The target is a DUF3467 domain-containing protein from unclassified Candidatus Saccharibacteria.

Target sequence: MADNTKKQANINFNLNPNRTPVLYVDSYLISNNDHAVTFSFAQALPGPNQQNIVARVAMTKAQAKDFLKTINDHLEKFEV

Starting minibinder sequence: SRIILKSDAKSDDEILREALLIMLYIVLMSDEEPAKDNNIEYVFQRGPATPEFLELLRLAEEKLQ

Backbone model:
Amino acid sequence: MADNTKKQANINFNLNPNRTPVLYVDSYLISNNDHAVTFSFAQALPGPNQQNIVARVAMTKAQAKDFLKTINDHLEKFEV
Amino acid sequence: SRIILKSDAKSDDEILREALLIMLYIVLMSDEEPAKDNNIEYVFQRGPATPEFLELLRLAEEKLQ
Repeated sequence: MADNTKKQANINFNLNPNRTPVLYVDSYLISNNDHAVTFSFAQALPGPNQQNIVARVAMTKAQAKDFLKTINDHLEKFEV
Repeated sequence: SRIILKSDAKSDDEILREALLIMLYIVLMSDEEPAKDNNIEYVFQRGPATPEFLELLRLAEEKLQ
């Protein structure tokens, strides 16, 4: 068993911007079910109370906690 | 069901920080709630502050400080 090797410090992230475009969103929703957290992102449409959901991301509750803490820590570091 | 959380904070950074704190609180508390109560959709928008937003922000600050 070789489970004691340390993880690499570097991770490769592959990005093709034509397949993964940047989306601007105006609003977002969070919901939970028994084992997952779903983040939904929406853009405002013309007309009253019209929102178009343009992206959805689901993760485990543990992943969601880590994700939210990471975002919060990032914003706190750049407040000055 | 759906709960509308509106914030009238003056800057996008302040609104985002408040929303992130509330979202973290919601996820942390979901493990302590019955499963049916965890099917609530929380919608984050700009606008006059809603009572639900103010209450959740207060609770999140107390829990996470």

All structures here are predicted, and every effect on binding is computed from them rather than measured.

## Variant 1: p.Ile26Ala

Ile26, on the binder's first helix, lightly touches target Ile30 and Asn32. With alanine in its place, predicted binding is weaker, and the starting design remains the incumbent. No reliable bound arrangement emerges for the variant. One inference is that even this light contact needs more nonpolar bulk than a methyl group provides.

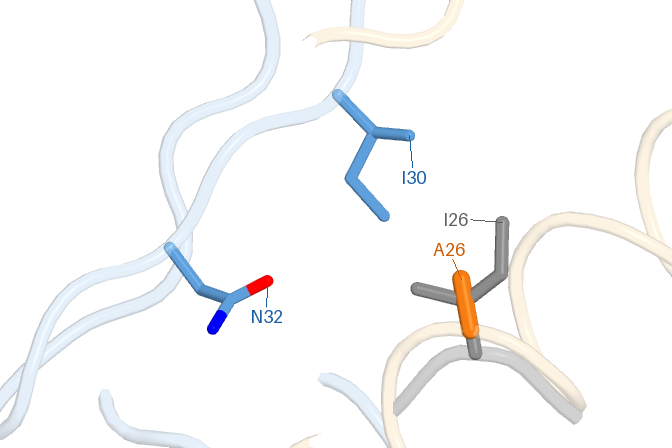
The p.Ile26Ala site, with the old side chain in gray, the new one in orange, and target Ile30 and Asn32 in blue. Throughout, dashed lines are the polar contacts of just the one model drawn; the discussion ignores those that don't recur across predictions.

## Variant 2: p.Glu41His

Histidine replaces Glu41, a residue of the binder's second strand that grazes target Leu29, Ile30 and Ser31. The modelled interface deteriorates, so glutamate stays. The binder can no longer be placed with confidence, an effect that the glutamate's sparse contacts do not explain.

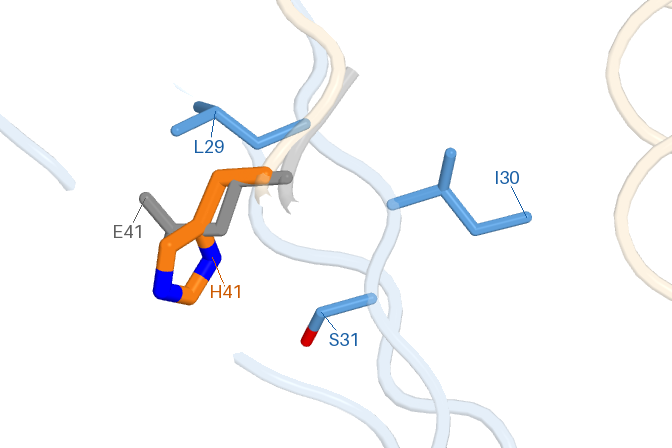
The p.Glu41His mutation beside target Leu29, Ile30 and Ser31.

## Variant 3: p.Asp31Lys

This mutation reverses the charge of Asp31, which forms salt bridges from the binder's first helix to target Lys61 and Lys65. Predicted binding is weaker, and the incumbent stands. The model yields no dependable complex, probably because attraction to the two lysines has become repulsion.

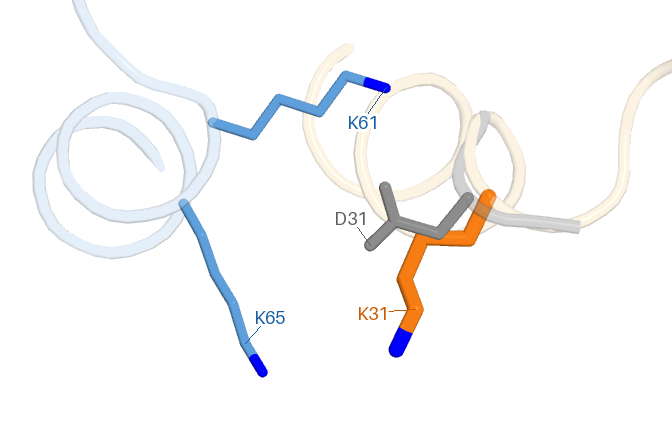
The p.Asp31Lys mutation with target Lys61 and Lys65.

## Variant 4: p.Ile26Glu

Binder Ile26, at the fringe of target Ile30 and Asn32, becomes glutamate. The modelled interface deteriorates and the mutation is dropped. The binding geometry is now uncertain. A carboxylate is costly to remove from water, and the target's nonpolar Ile30 presumably offers it little in return.

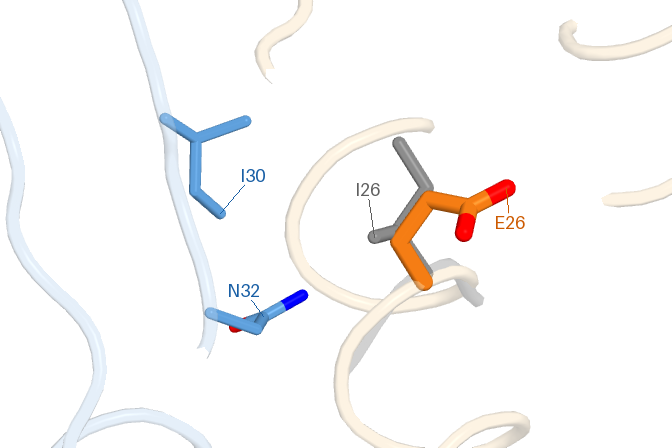
The p.Ile26Glu mutation near target Ile30 and Asn32.

## Variant 5: p.Tyr42Leu

Tyr42, in the binder's second strand, rests against target Ile30 and shares a backbone hydrogen bond with it. Substituting leucine gives weaker predicted binding, and tyrosine is retained. No trustworthy complex results. Leucine has the same backbone groups, so the loss suggests that the tyrosine side chain helps hold the paired strands together.

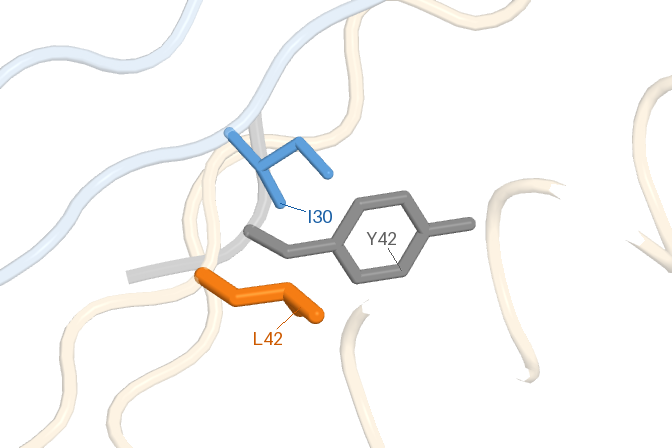
The p.Tyr42Leu mutation beside target Ile30.

## Variant 6: p.Lys6Asn and p.Ser11Asp

Neither Lys6 in the binder's first strand nor Ser11 in a loop has a consistent partner on the target. With both mutated, predicted binding is essentially unchanged, and the incumbent is kept. The new residues also stay clear of the target, which probably accounts for the tolerance. Elsewhere, binder Arg17 loses its hydrogen bond to the target Leu75 backbone, and binder Asp31 its salt bridge to target Lys61, without evident net cost.

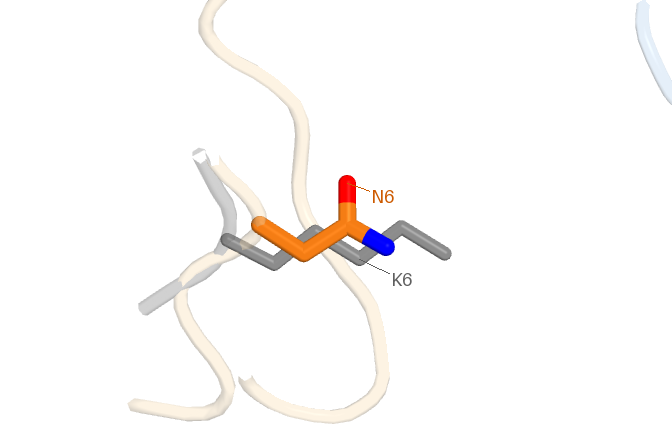
The p.Lys6Asn mutation, with no target residue near enough to draw.

## Variant 7: p.Ala19Gly and p.Asp31Pro

Both mutations fall in the binder's first helix, where Ala19 lies against target Tyr28 and Asp31 pairs with target Lys61 and Lys65. The modelled interface deteriorates, and neither is carried forward. The binder finds no well-defined position. Glycine and proline both tend to destabilize helices, and here they also remove a packing methyl group and a charge, so either could be responsible.

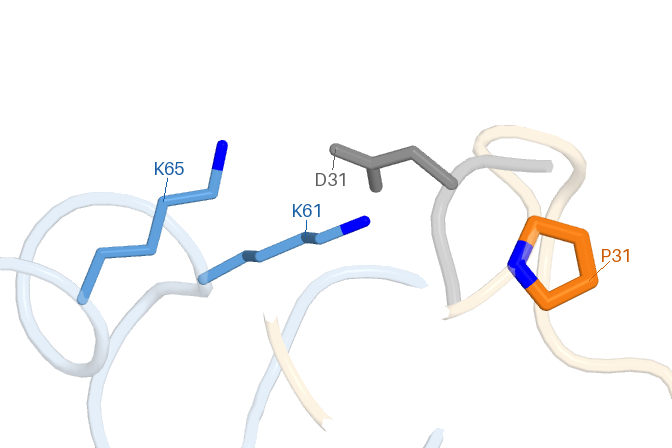
The p.Asp31Pro mutation with target Lys61 and Lys65.

## Variant 8: p.Ile26Val

Valine trims one carbon from binder Ile26, which brushes target Ile30 and Asn32. Predicted binding holds about level, leaving the incumbent in place. Val26 settles against target Ile30, while binder Arg17 loses its hydrogen bond to the target Leu75 backbone. Taken with alanine and glutamate, this suggests that the position needs a branched, nonpolar side chain but allows some latitude in size.

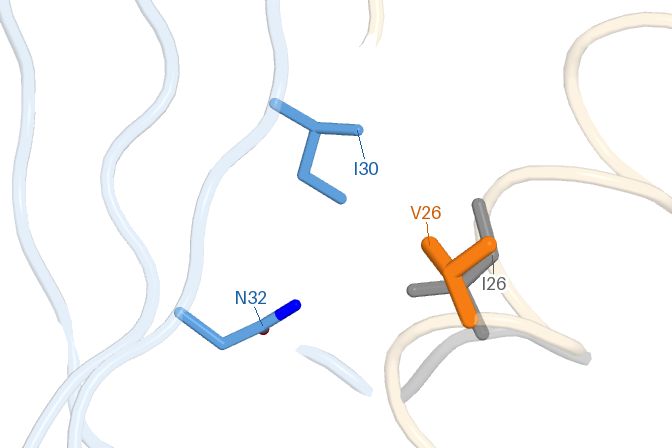
The p.Ile26Val mutation near target Ile30 and Asn32.

## Variant 9: p.Leu20Phe and p.Tyr42Met

In the binder, Leu20 of the first helix contacts target Ile71, and Tyr42 pairs with target Ile30. Mutating both makes predicted binding weaker, and the pair is set aside. The complex is too uncertain for contacts to be assigned. Losing tyrosine is a plausible cause, given p.Tyr42Leu, but the added bulk at position 20 may contribute.

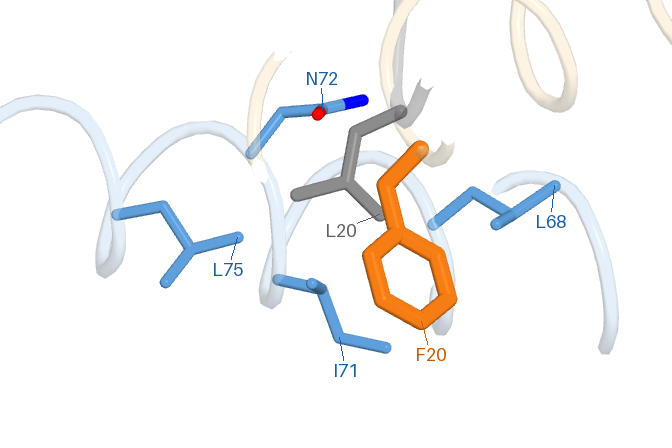
The p.Leu20Phe mutation among target Leu68, Ile71, Asn72 and Leu75.

## Variant 10: p.Asp31Glu

Binder Asp31, the salt-bridge partner of target Lys61 and Lys65, is lengthened by one methylene group. The modelled interface improves, and this variant becomes the incumbent. Glu31 keeps the bridge to Lys65 and now lies along Lys61 instead of bridging to it. The extra reach probably lets one side chain combine charge pairing with packing, so geometry may matter more than the number of salt bridges.

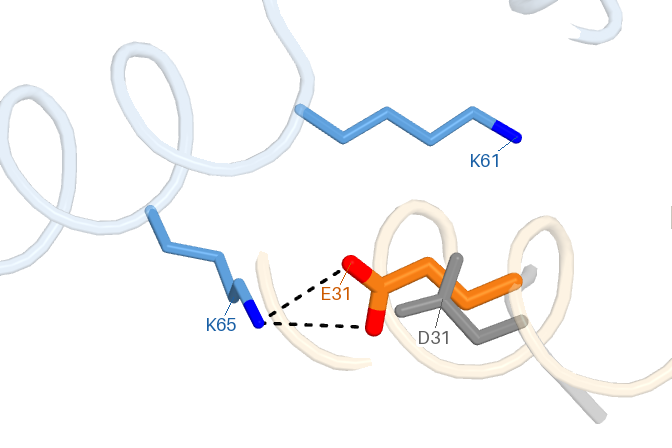
The p.Asp31Glu mutation with target Lys61 and Lys65.

## Variant 11: p.Leu28Ile

Leu28, on the binder's first helix, makes glancing contact with target Lys65 and is exchanged for its isomer. Predicted binding is stronger, so Ile28 joins Glu31 in the incumbent. The new residue touches Lys65 just as lightly, leaving the gain unexplained by contacts. Branching nearer the backbone may suit the local packing.

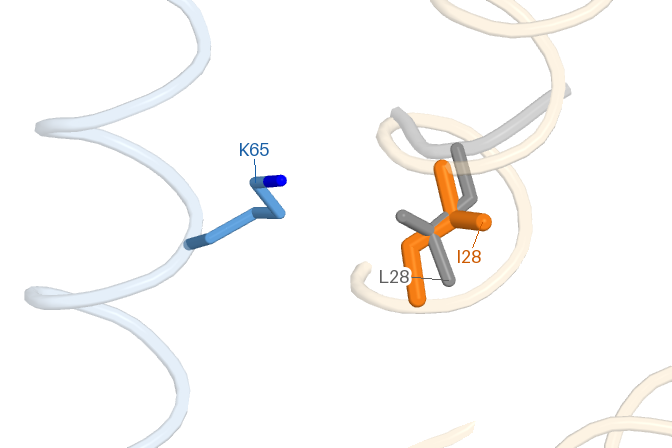
The p.Leu28Ile mutation beside target Lys65.

## Variant 12: p.Asp13Arg

Arginine replaces Asp13, which sits early in the binder's first helix and just reaches target Glu79. There is no appreciable change in predicted binding, and aspartate stays. Arg13 contacts target Leu75 and Glu79 and hydrogen-bonds to the Leu75 backbone, while binder Phe44 gains contact with target Ile30. However, binder Arg17 loses its packing and salt bridge with target Glu76, so gains and losses may cancel.

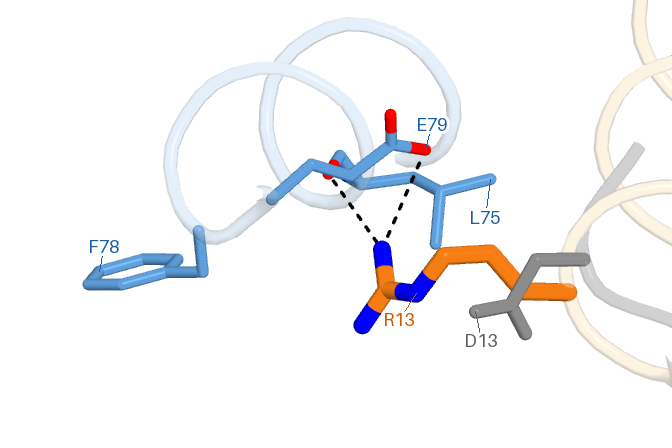
The p.Asp13Arg mutation with target Leu75, Phe78 and Glu79.

## Variant 13: p.Ile28Met

Binder Ile28, in marginal contact with target Lys65, becomes methionine. The modelled interface deteriorates, and the incumbent keeps isoleucine. Met28 still skims Lys65, and binder Phe44 gains contact with target Ile30, so the contacts offer no explanation. The three residues compared at this position hint at a preference for a compact, beta-branched side chain.

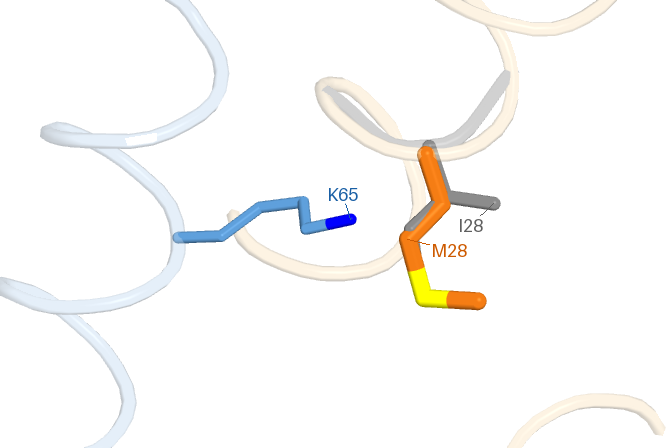
The p.Ile28Met mutation beside target Lys65.

## Variant 14: p.Ser30Glu and p.Tyr42Phe

Ser30, on the binder's first helix, touches target Asn32 and hydrogen-bonds to target Lys61 through both backbone and side chain. Binder Tyr42 pairs with target Ile30. With both replaced, predicted binding is far weaker, and the incumbent is unaltered. No convincing bound structure remains. Glutamate may be too large for serine's niche, or the tyrosine hydroxyl may matter; this variant cannot separate the two.

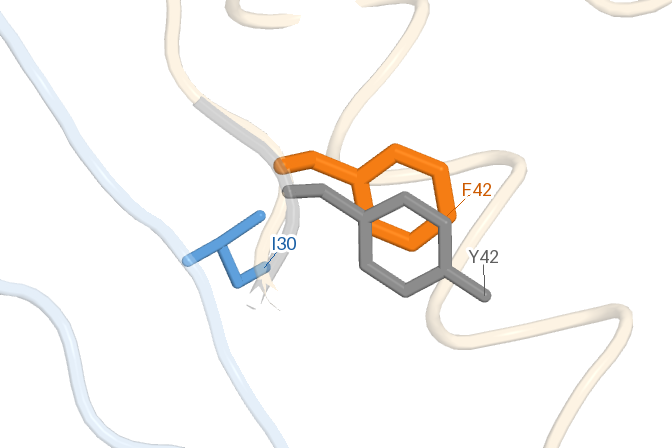
The p.Tyr42Phe mutation beside target Ile30.

## Variant 15: p.Leu20Phe and p.Leu24Met

These binder leucines lie one helical turn apart, Leu20 against target Ile71 and Asn72, and Leu24 against target Lys65 and Lys69. The modelled interface deteriorates, and both mutations are discarded. Phe20 meets target Leu68, Ile71 and Leu75, and Met24 adds Leu68 to the two lysines. Binder Asn38 reaches target Asn33, while binder Arg17 loses packing against target Glu76. The phenyl ring may crowd the facing helices despite its new contacts, although its effect is not isolated.

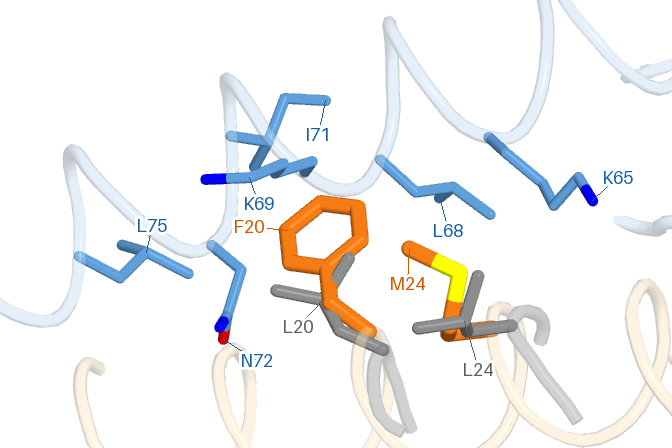
The p.Leu20Phe and p.Leu24Met mutations with target Lys65, Leu68, Lys69, Ile71, Asn72 and Leu75.

## Variant 16: p.Ile15Phe and p.Leu20Thr

On the binder's first helix, Ile15 has no persistent target contact, whereas Leu20 touches target Ile71 and Asn72. Together the mutations give stronger predicted binding, and both enter the incumbent. Phe15 now lies against target Tyr28, and Thr20 contacts target Leu68 as well as Ile71 and Asn72.

The surroundings adjust too. Binder Leu16, Leu24 and Glu41 gain packing with target Tyr28, Leu68 and Ser31, respectively, while binder Met23 leaves target Tyr28 and binder Arg17 loses its packing and salt bridge with target Glu76. The new aromatic contact, a closer fit around the smaller threonine, or both could account for the gain.

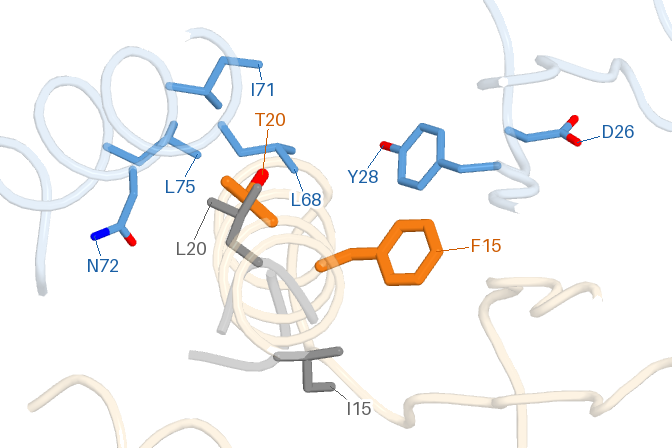
The p.Leu20Thr and p.Ile15Phe mutations with target Asp26, Tyr28, Leu68, Ile71, Asn72 and Leu75.

## Variant 17: p.Phe44Tyr

A hydroxyl is added to Phe44, a residue of the binder's second strand that meets target Tyr28 through packing and a backbone hydrogen bond. Predicted binding is weaker, so phenylalanine stays. Tyr44 preserves both interactions, and the contacts reveal no cause. The hydroxyl may be partly shielded from water without finding a partner.

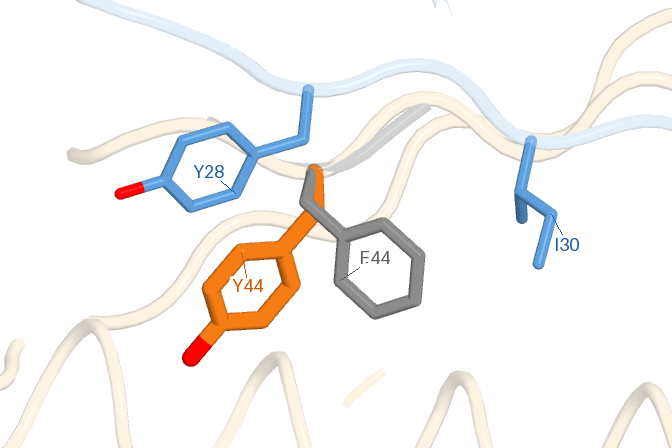
The p.Phe44Tyr mutation near target Tyr28 and Ile30.

## Variant 18: p.Leu24Met

Binder Leu24, which contacts target Lys65, Leu68 and Lys69, changes to methionine on its own. The modelled interface is about as good as before, and the incumbent stands. Met24 contacts target Leu68 and Asn72. Binder Leu16 and Met23 pick up target Ile71 and Tyr28, respectively, and binder Val27 loses target Ala64. This apparently even trade points toward Phe20 as the liability in variant 15, though the surrounding sequence differs.

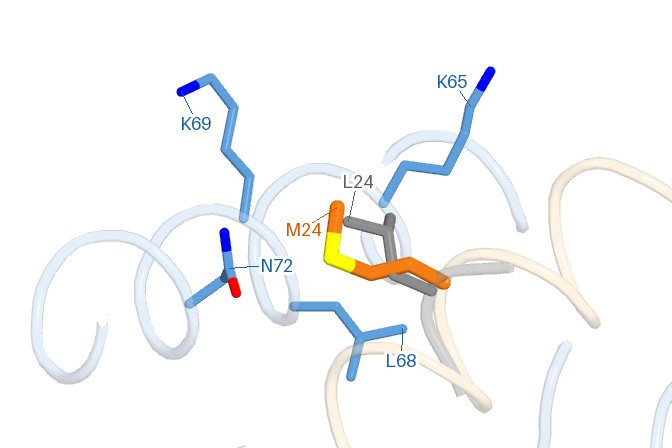
The p.Leu24Met mutation among target Lys65, Leu68, Lys69 and Asn72.

## Variant 19: p.Thr20Met and p.Phe44Thr

Binder Thr20 sits against target Leu68, Ile71 and Asn72, and binder Phe44 against target Tyr28. When both are replaced, the modelled interface deteriorates, and neither mutation is kept. Met20 contacts target Tyr28 and Ile71, and binder Met23 also reaches Tyr28. Thr44 retains the backbone hydrogen bond to Tyr28 but loses the packing. The missing ring is a likely cost, although the longer side chain at position 20 may share the blame.

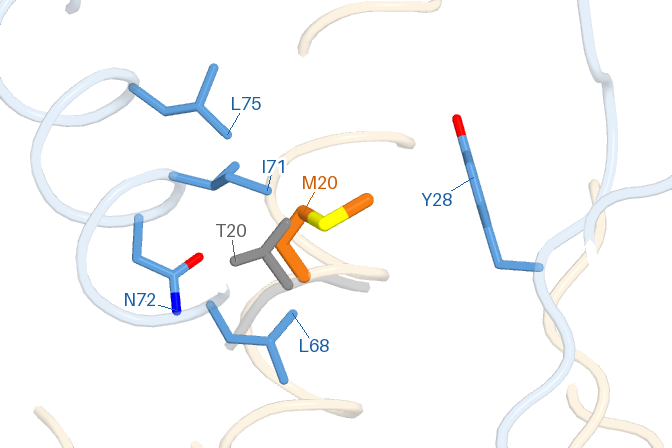
The p.Thr20Met mutation with target Tyr28, Leu68, Ile71, Asn72 and Leu75.

## The final design

Variant 16 is the best of the series, carrying p.Ile15Phe, p.Leu20Thr, p.Leu28Ile and p.Asp31Glu. Its predicted binding is far stronger than that of the starting design, and its interface is modelled with confidence.

Final sequence: SRIILKSDAKSDDEFLREATLIMLYIVIMSEEEPAKDNNIEYVFQRGPATPEFLELLRLAEEKLQ

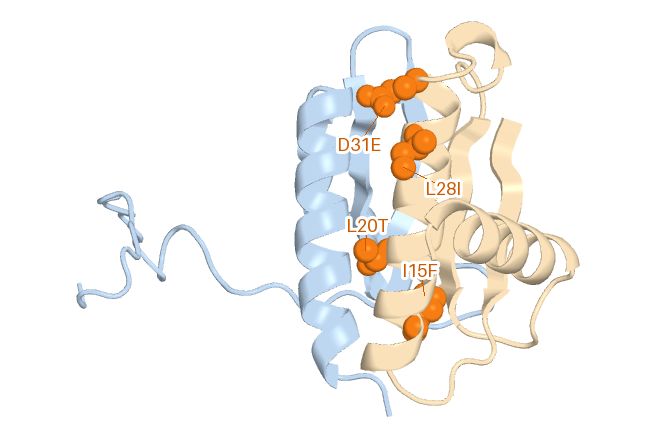
The whole final complex, with the target in pale blue, the binder in pale orange, and side chains that differ from the start as orange spheres.

## What the target asks of a binder

The predictions favor a binder that presents both a strand and a helix. The strand pairs its backbone with target Ile30 and Tyr28 through Tyr42 and Phe44, while Glu41 and Val43 cover target Leu29. The aromatic preferences appear specific: tyrosine at 42 and phenylalanine at 44.

On the helix, the favored face is largely nonpolar. Binder Phe15, Leu16 and Ala19 gather around target Tyr28, and binder Met23, Leu24 and Val27 cover a patch that includes target Ile30, Val37, Phe39 and Leu68. Threonine at binder position 20 is favored together with Phe15, although their separate contributions are unknown. Isoleucine or valine suits position 26, and isoleucine suits 28. At the polar end, binder Ser30 hydrogen-bonds to target Lys61, and an acidic residue at 31, preferably glutamate, pairs with target Lys65.

In the binder, the predictions disfavor lysine at 31, alanine or glutamate at 26, methionine at 28, histidine at 41, leucine at 42 and tyrosine at 44. Phenylalanine or methionine at 20, glutamate at 30 and helix-breaking residues also warrant caution, though the evidence against them comes only from paired mutations.